The site on this HNH endonuclease poses a problem of mixed chemistry. It is mostly helical, with acidic and basic side chains set among small hydrophobic patches, so a binder must cover the nonpolar surface without stranding a charge. Here the binder is a nanobody. All structures are modeled, so every effect on binding is a prediction rather than a measurement.

Target sequence: MDKPHNGGKWTPARFHSFIKSALRRASMRWPPKHEVKKAARVERGKYLCNGCGEIVPASIKKDGKRKSNVHVDHVVPVIDPAKGFVSWDDTIERMFCEAGDLQVLCTACHAEVTAEERLIAKERKQLEKNNNDRSL

Starting nanobody: QVQLVESGGGLVRPGGSLRLSCAASGSDIRHYLLGWYRQAPGKQRELVARIRARGRTRYADSVKGRFTISRDNAKNAVYLQMNSLKPEDTAVYYCNAAPITSLDEEYWGQGTQVTVSS

Folding the sequences together gives this model.
């Protein structure tokens, strides 16, 4: 296994994951995310969900604990599930997009969007596997 | 856990219409992303339409404006209304159910043939 990073200790995949995690942490402080969440607030403790169009509570009780029911989501996924990772420039542009490309979703709608993205990525990986097998 | 049975396929002339039905049993479809896929001979299976449990829909570009996916939770069924059919739409059409919480357990029907020919 090739380990070109960190003095021969890290694979390219580990290095990629390390950098991506740092970018994701920075994106949590991205001001347009705060703007979009603030704009979705209808009143104290209530937000408009752009997924279902309903006014939802800011938190819900799940497994005996209160958890957020308001998620700021990228309308265009940070990693295009149909293409996978393309480049750092593409990832940064998508991750730090403007408010018009962000949406507020309740937990139920966020779960459905996430599940759909996983289906698209699964189909892409299967197509890539089929093409590689034919090349061999 | 869920079993899917498609119906409504057949032979139709270009410009015609068909309505596909998918009856689900063994589980409540409200817990699933539901979709229609198609596979023409010698081609890979492709998404035609998907509907979320909360009703939002998504379509392949090639069928937008011509096809409509819908669901009936009370009848535990999903439908595909196909209008303005073209020879390119000829394929076996499959109903698909994927759990919202996990994708390892996708379920497929056995398919129904749609043939658009003059």
């Amino acid at each position: 296994m090739d380990k070109p990073h960190n003095g021969g200790k890290w694979t390219p995949a580990r290095f990629h994951s390390f950098i991506k995690s740092a970018l994701r942490r920075a994106s949590m402080r991205w001001p347009p995310k705060h703007e979009v969440k603030k704009a979705a607030r209808v009143e104290r403790g209530k937000y408009l969900c752009n997924g279902c169009g309903e006014i939802v509570p800011a938190s819900i009780k799940k497994d005996g604990k209160r958890k957020s029911n308001v998620h700021v989501d990228h309308v265009v996924p940070v990693i295009d599930p149909a293409k996978g990772f393309v480049s750092w420039d593409d990832t940064i542009e998508r991750m730090f997009c403007e408010a018009g490309d962000l949406q507020v979703l309740c937990t139920a709608c966020h779960a459905e969007v996430t599940a759909e993205e996983r289906l698209i990525a699964k189909e892409r990986k299967q197509l890539e596997k089929n093409n590689n097998d034919r090349s061999l | 856990q869920v079993q899917l049975v498609e119906s409504g396929g057949g032979l139709v002339r270009p410009g015609g219409s068909l309505r596909l039905s998918c009856a689900a049993s063994g589980s409540d479809i409200r817990h699933y992303l539901l979709g229609w896929y198609r596979q023409a001979p010698g081609k890979q299976r492709e998404l035609v339409a998907r509907i979320r449990a909360r009703g939002r829909t998504r379509y392949a570009d090639s069928v937008k404006g011509r096809f409509t996916i819908s669901r009936d939770n009370a009848k535990n069924a999903v439908y595909l209304q196909m209008n303005s059919l073209k020879p390119e739409d000829t394929a076996v059409y499959y109903c698909n159910a994927a759990p919202i919480t996990s994708l390892d357990e996708e379920y497929w029907g056995q398919g129904t043939q749609v043939t658009v020919s003059s």

Numbering runs sequentially along each chain, without an antibody scheme. Every change is made in the binder, and each mutant is compared with the parent sequence, the best design so far.

## Arg58 in CDR2

The first mutant changes Arg58 to Lys. The arginine only grazes the target's Glu116 and Ile120. The takeaway is that predicted binding deteriorates sharply. No reliable pose emerges, which such faint contacts hardly explain, though arginine's reach may matter beyond its charge.

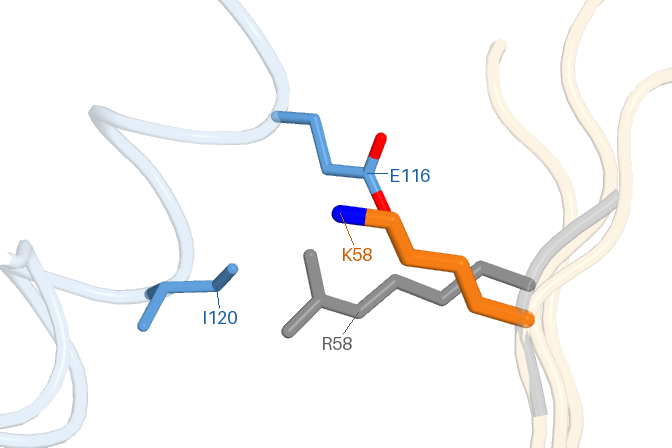
Arg58 to Lys beside Glu116 and Ile120, with the old side chain gray, the new one orange and target residues blue. The close-ups each come from a single predicted structure, whose polar contacts are dashed; the text counts only contacts that most of the models share.

## Glu105 in CDR3

Glu105 to Asp shortens a residue with no stable target contact. With Asp105 in place, the binder is predicted to outperform the parent sequence. The aspartate brushes the target's Lys122, perhaps placing negative charge more favorably, although the contact is thin evidence. This mutant becomes the parent sequence.

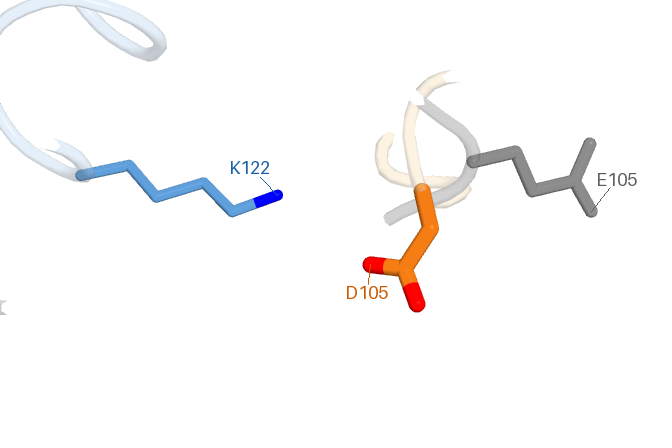
Glu105 to Asp near the target's Lys122.

## Leu33 in CDR1

Leu33 to Phe enlarges a side chain resting on the target's Ala115 and Glu116. Predicted affinity goes down steeply. The complex cannot be modeled with confidence, possibly because the ring fits poorly among its current neighbors. Leucine stays.

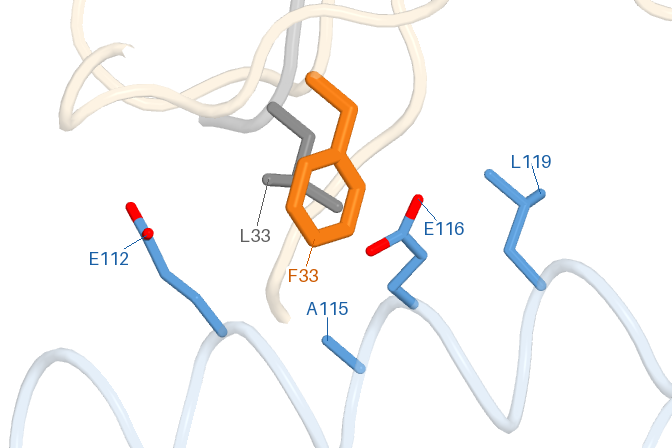
Leu33 to Phe with target residues Glu112, Ala115, Glu116 and Leu119.

## Positions 31, 33 and 98

This mutant combines His31 to Thr, Leu33 to Phe and Ala98 to Val. His31 has no lasting contact, Leu33 meets the target's Ala115 and Glu116, and Ala98 meets its Leu119. Modeled binding is about the same as for the parent sequence, which is retained.

Phe33 extends its packing to the target's Glu112 and Leu119, while Thr31 and Val98 make no consistent contact. Elsewhere, gains and losses seem to cancel: the binder's Leu103 gains a backbone hydrogen bond, while its Ile100 loses one. The ring's effect apparently depends on context.

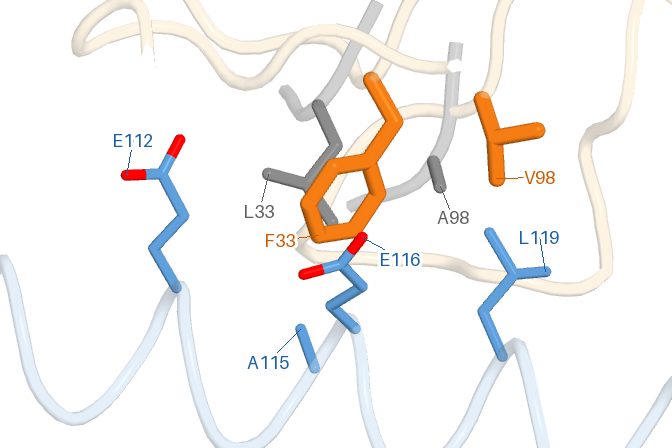
Leu33 to Phe and Ala98 to Val with the target's Glu112, Ala115, Glu116 and Leu119.

## Positions 33, 102 and 103

Next come Leu33 to Tyr, Ser102 to Val and Leu103 to Phe. Leu33 lies against the target's Ala115 and Glu116, while Ser102 skims its Arg118 and Leu103 presses on it. The computed binding call is a large loss. No dependable pose remains. Added bulk could be responsible, but no single change can be blamed.

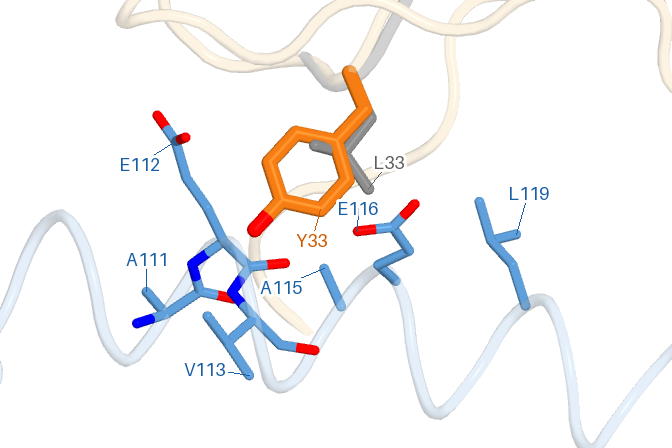
Leu33 to Tyr, overlaid on the parent pose, near the target's Glu112, Ala115, Glu116 and Leu119.

## Positions 33, 50 and 106

The changes are Leu33 to Val, Arg50 to Phe and Glu106 to Gln. Beyond Leu33's packing, Arg50 forms salt bridges with the target's Glu116 and Glu123, and Glu106 with its Lys122. Both also touch its Leu119. My read of the prediction is a major loss in affinity. The docking is uncertain, plausibly because neutral replacements cannot maintain those ion pairs.

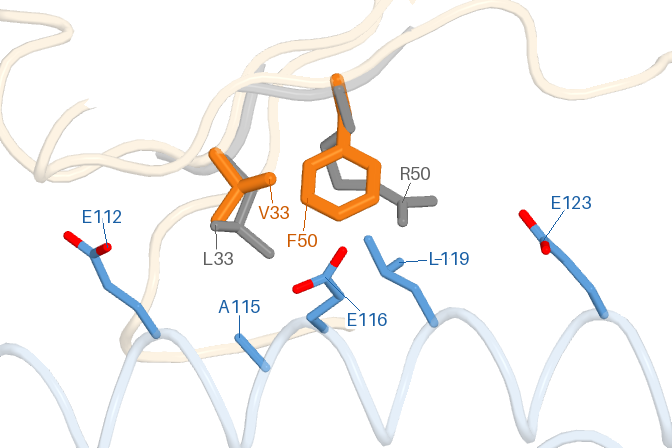
Arg50 to Phe and Leu33 to Val, overlaid on the parent pose, near the target's Glu116, Leu119 and Glu123.

## Positions 50, 53 and 56

Arg50 to Ala, Ala53 to Pro and Arg56 to Tyr all fall in CDR2. Arg50 holds its salt bridges, Ala53 hydrogen-bonds through its backbone to the target's Glu112, and Arg56 grazes the target's Asn50 and Gly51. The takeaway is again that predicted binding deteriorates badly, with no convincing pose. Losing Arg50 is a shared suspect with the previous mutant, though neither isolates it.

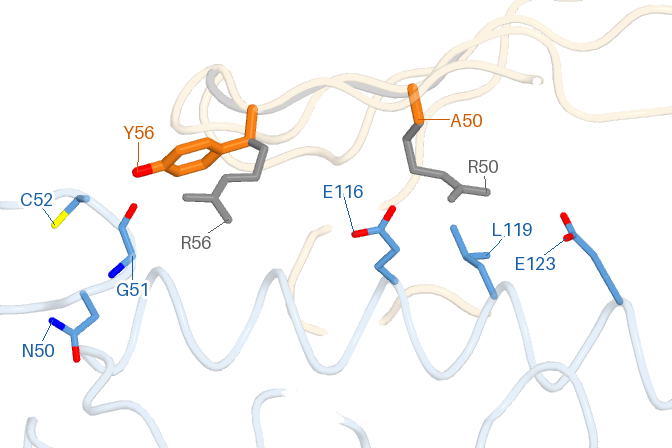
Arg50 to Ala and Arg56 to Tyr, overlaid on the parent pose, with the target's Asn50, Gly51, Glu116 and Glu123.

## Positions 53, 100 and 103

This mutant carries Ala53 to Lys, Ile100 to Arg and Leu103 to His. Ala53 bonds to the target's Glu112. Ile100 covers the target's Ala111 and Glu112 and makes a backbone hydrogen bond with its Arg118, on which Leu103 rests. The binder is predicted to underperform the parent sequence by far. Its placement is unresolved, perhaps because polar and positive groups replace hydrophobic packing near a target arginine.

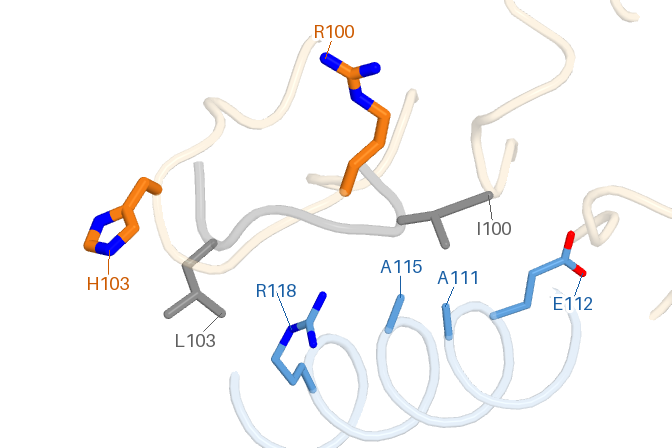
Ile100 to Arg and Leu103 to His, overlaid on the parent pose, near the target's Ala111, Glu112 and Arg118.

## Arg54 in CDR2

Arg54 to Met alters a residue lying across the target's Cys52, Cys109 and Glu112. Predicted affinity drops heavily, and no trustworthy complex forms. Methionine keeps much of the length but none of the charge, suggesting that this acidic neighborhood favors a positive tip.

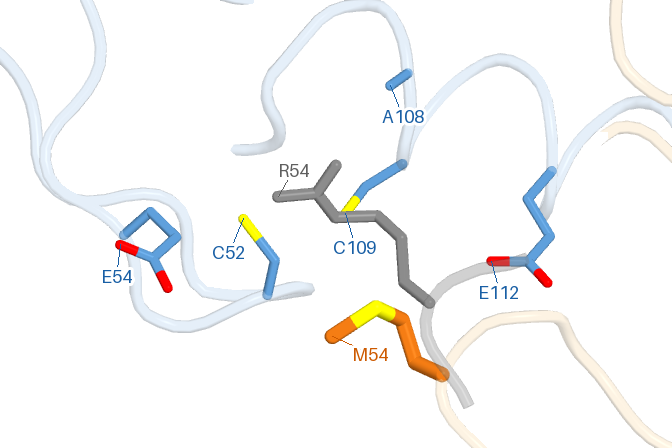
Arg54 to Met among the target's Cys52, Glu54, Cys109 and Glu112.

## Positions 99, 101 and 102

Pro99 to Ser, Thr101 to Phe and Ser102 to Asp rework CDR3. Pro99 lightly touches the target's Ala115 and Arg118, Ser102 brushes that arginine, and Thr101 has no regular partner. Modeled binding is weaker than for the parent sequence.

None of the new side chains engages the target steadily. The binder's Ile100 loses its backbone hydrogen bond while Leu103 gains one, so the cost may come from a shifted loop.

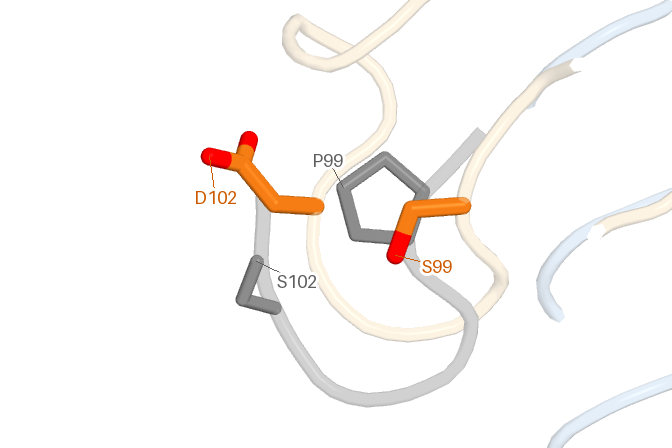
Pro99 to Ser and Ser102 to Asp, with no target residue close enough to draw.

## Positions 58, 100 and 102

Here Arg58 to Lys joins Ile100 to Val and Ser102 to Asn. In the current parent sequence, Arg58 forms a salt bridge with the target's Glu116, Ile100 contacts its Ala111, Glu112 and Arg118, and Ser102 skims Arg118. The computed call is a severe loss, without a settled pose. Lys58 was damaging alone and may suffice to explain this.

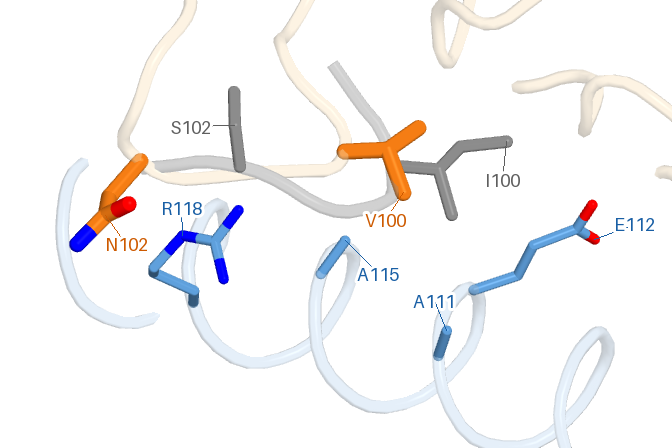
Ile100 to Val and Ser102 to Asn near the target's Ala111, Glu112, Ala115 and Arg118.

## Positions 33, 50 and 56

The changes are Leu33 to Asn, Arg50 to Tyr and Arg56 to Gln. Leu33 and Arg50 flank the target's Glu116, with Arg50 also pairing with its Glu123, while Arg56 just reaches its Asn50 and Gly51. I read the prediction as a substantial loss in affinity. The pose is again unreliable, as for every mutant lacking Arg50, though a polar residue at 33 may contribute.

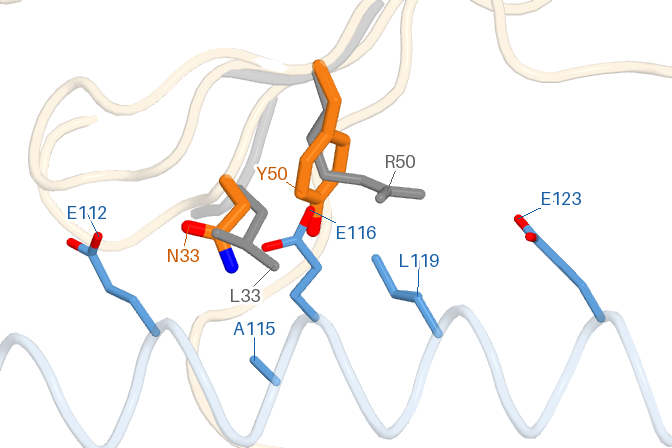
Arg50 to Tyr and Leu33 to Asn, overlaid on the parent pose, near the target's Ala115, Glu116 and Glu123.

## Positions 33, 52 and 56

This mutant combines Leu33 to Phe, Arg52 to Phe and Arg56 to Met. Leu33 sits on the target's Ala115 and Glu116, Arg52 touches its Glu112 and pairs with Glu116, and Arg56 grazes its Asn50 and Gly51. The takeaway is that predicted binding improves.

Phe33 keeps leucine's contacts. Phe52 covers the target's Glu112, Val113 and Glu116, and Met56 settles on its Gly51, Cys109 and Val113. Hydrophobic coverage around Val113 plausibly outweighs the salt bridges lost from Arg52 and between Arg50 and the target's Glu123. Credit belongs to the set, which enters the parent sequence.

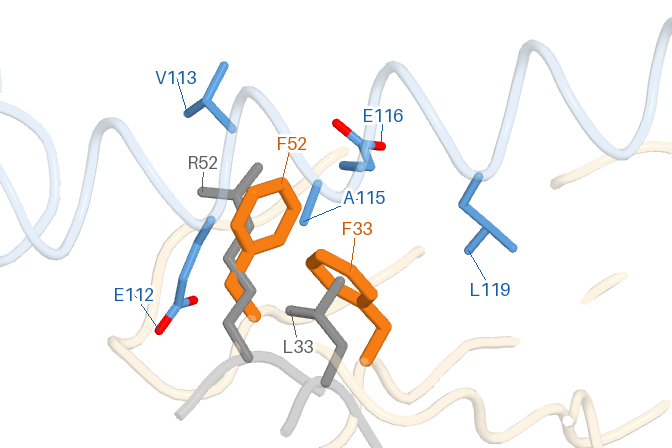
Leu33 to Phe and Arg52 to Phe against the target's Glu112, Val113, Ala115 and Glu116.

## Arg54 in the new parent sequence

Arg54 to Ile replaces a residue that now rests on the target's Ala108, Cys109 and Glu112, with a backbone hydrogen bond to the last. The binder is predicted to fall far short of the parent sequence. As with methionine, no credible pose appears, suggesting that hydrophobic bulk cannot substitute for this arginine.

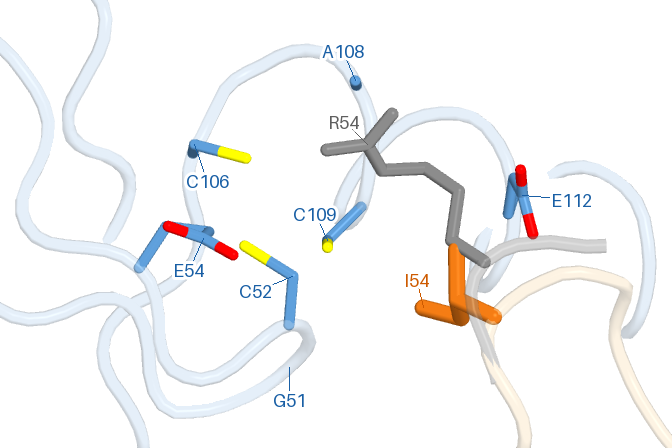
Arg54 to Ile near the target's Glu54, Ala108, Cys109 and Glu112.

## Positions 53, 98 and 99

These changes are Ala53 to Pro, Ala98 to Val and Pro99 to Asn. Ala53 has its backbone hydrogen bond to the target's Glu112, Ala98 just reaches the target's Leu119, and Pro99 lacks a steady contact. Predicted affinity goes up.

Pro53 trades the hydrogen bond for packing on Glu112, Val98 sits more fully against Leu119, and Asn99 stays unengaged. Snugger packing may explain the gain, but Pro53 and Val98 both appeared in mutants that did not improve, so context likely matters. All three changes are kept.

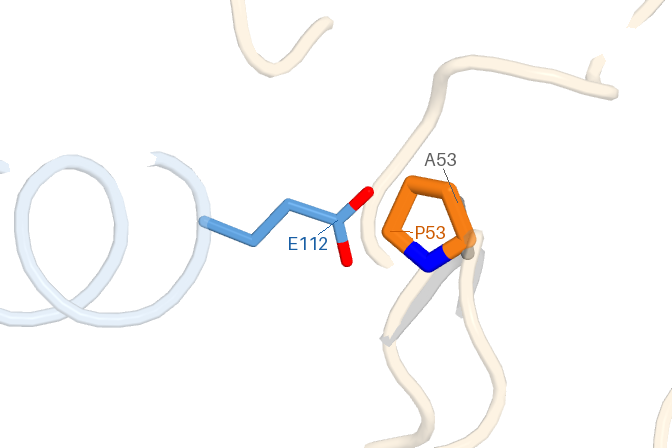
Ala53 to Pro beside the target's Glu112.

## What the target asks of a binder

That mutant is the best overall, with a confidently modeled interface and far stronger predicted binding than the start. It carries Phe33, Phe52, Pro53, Met56, Val98, Asn99 and Asp105.

Final nanobody: QVQLVESGGGLVRPGGSLRLSCAASGSDIRHYFLGWYRQAPGKQRELVARIFPRGMTRYADSVKGRFTISRDNAKNAVYLQMNSLKPEDTAVYYCNAVNITSLDDEYWGQGTQVTVSS

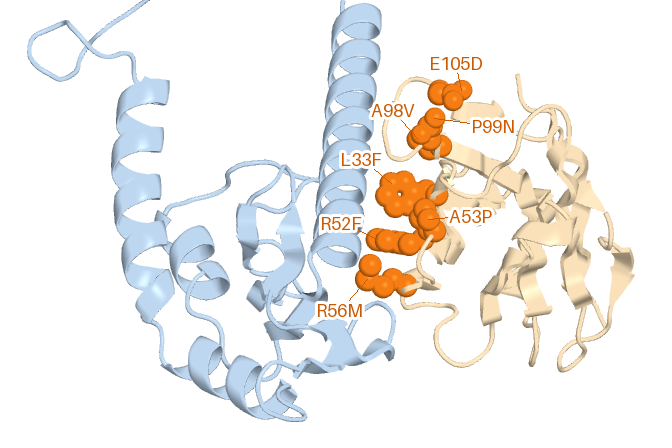
The final complex, with the target pale blue, the binder pale orange and side chains that differ from the start as orange spheres.

The predictions favor a hydrophobic core bordered by well-placed charges. Binder Phe52 and Met56 cover the target's Val113, Phe33 covers its Ala115, and Val98 and Leu103 meet its Leu119, with Pro53 and Ile100 against its Glu112. Arginine is favored at binder positions 50 and 58, facing the target's Glu116, and at 54, beside its Glu112. The binder's Tyr37 hydrogen-bonds to the target's Glu123, and acidic CDR3 residues suit the target's Lys122, which ends up paired with Asp104. The binder's Glu106 remains close to the like-charged Glu123, a possible weakness.

The predictions argue against lysine at 58, hydrophobic substitutes at 54 and adding Phe33 alone to the original surroundings. Less certainly, since these changes came in groups, they disfavor removing Arg50 or putting polar side chains at 100 and 103.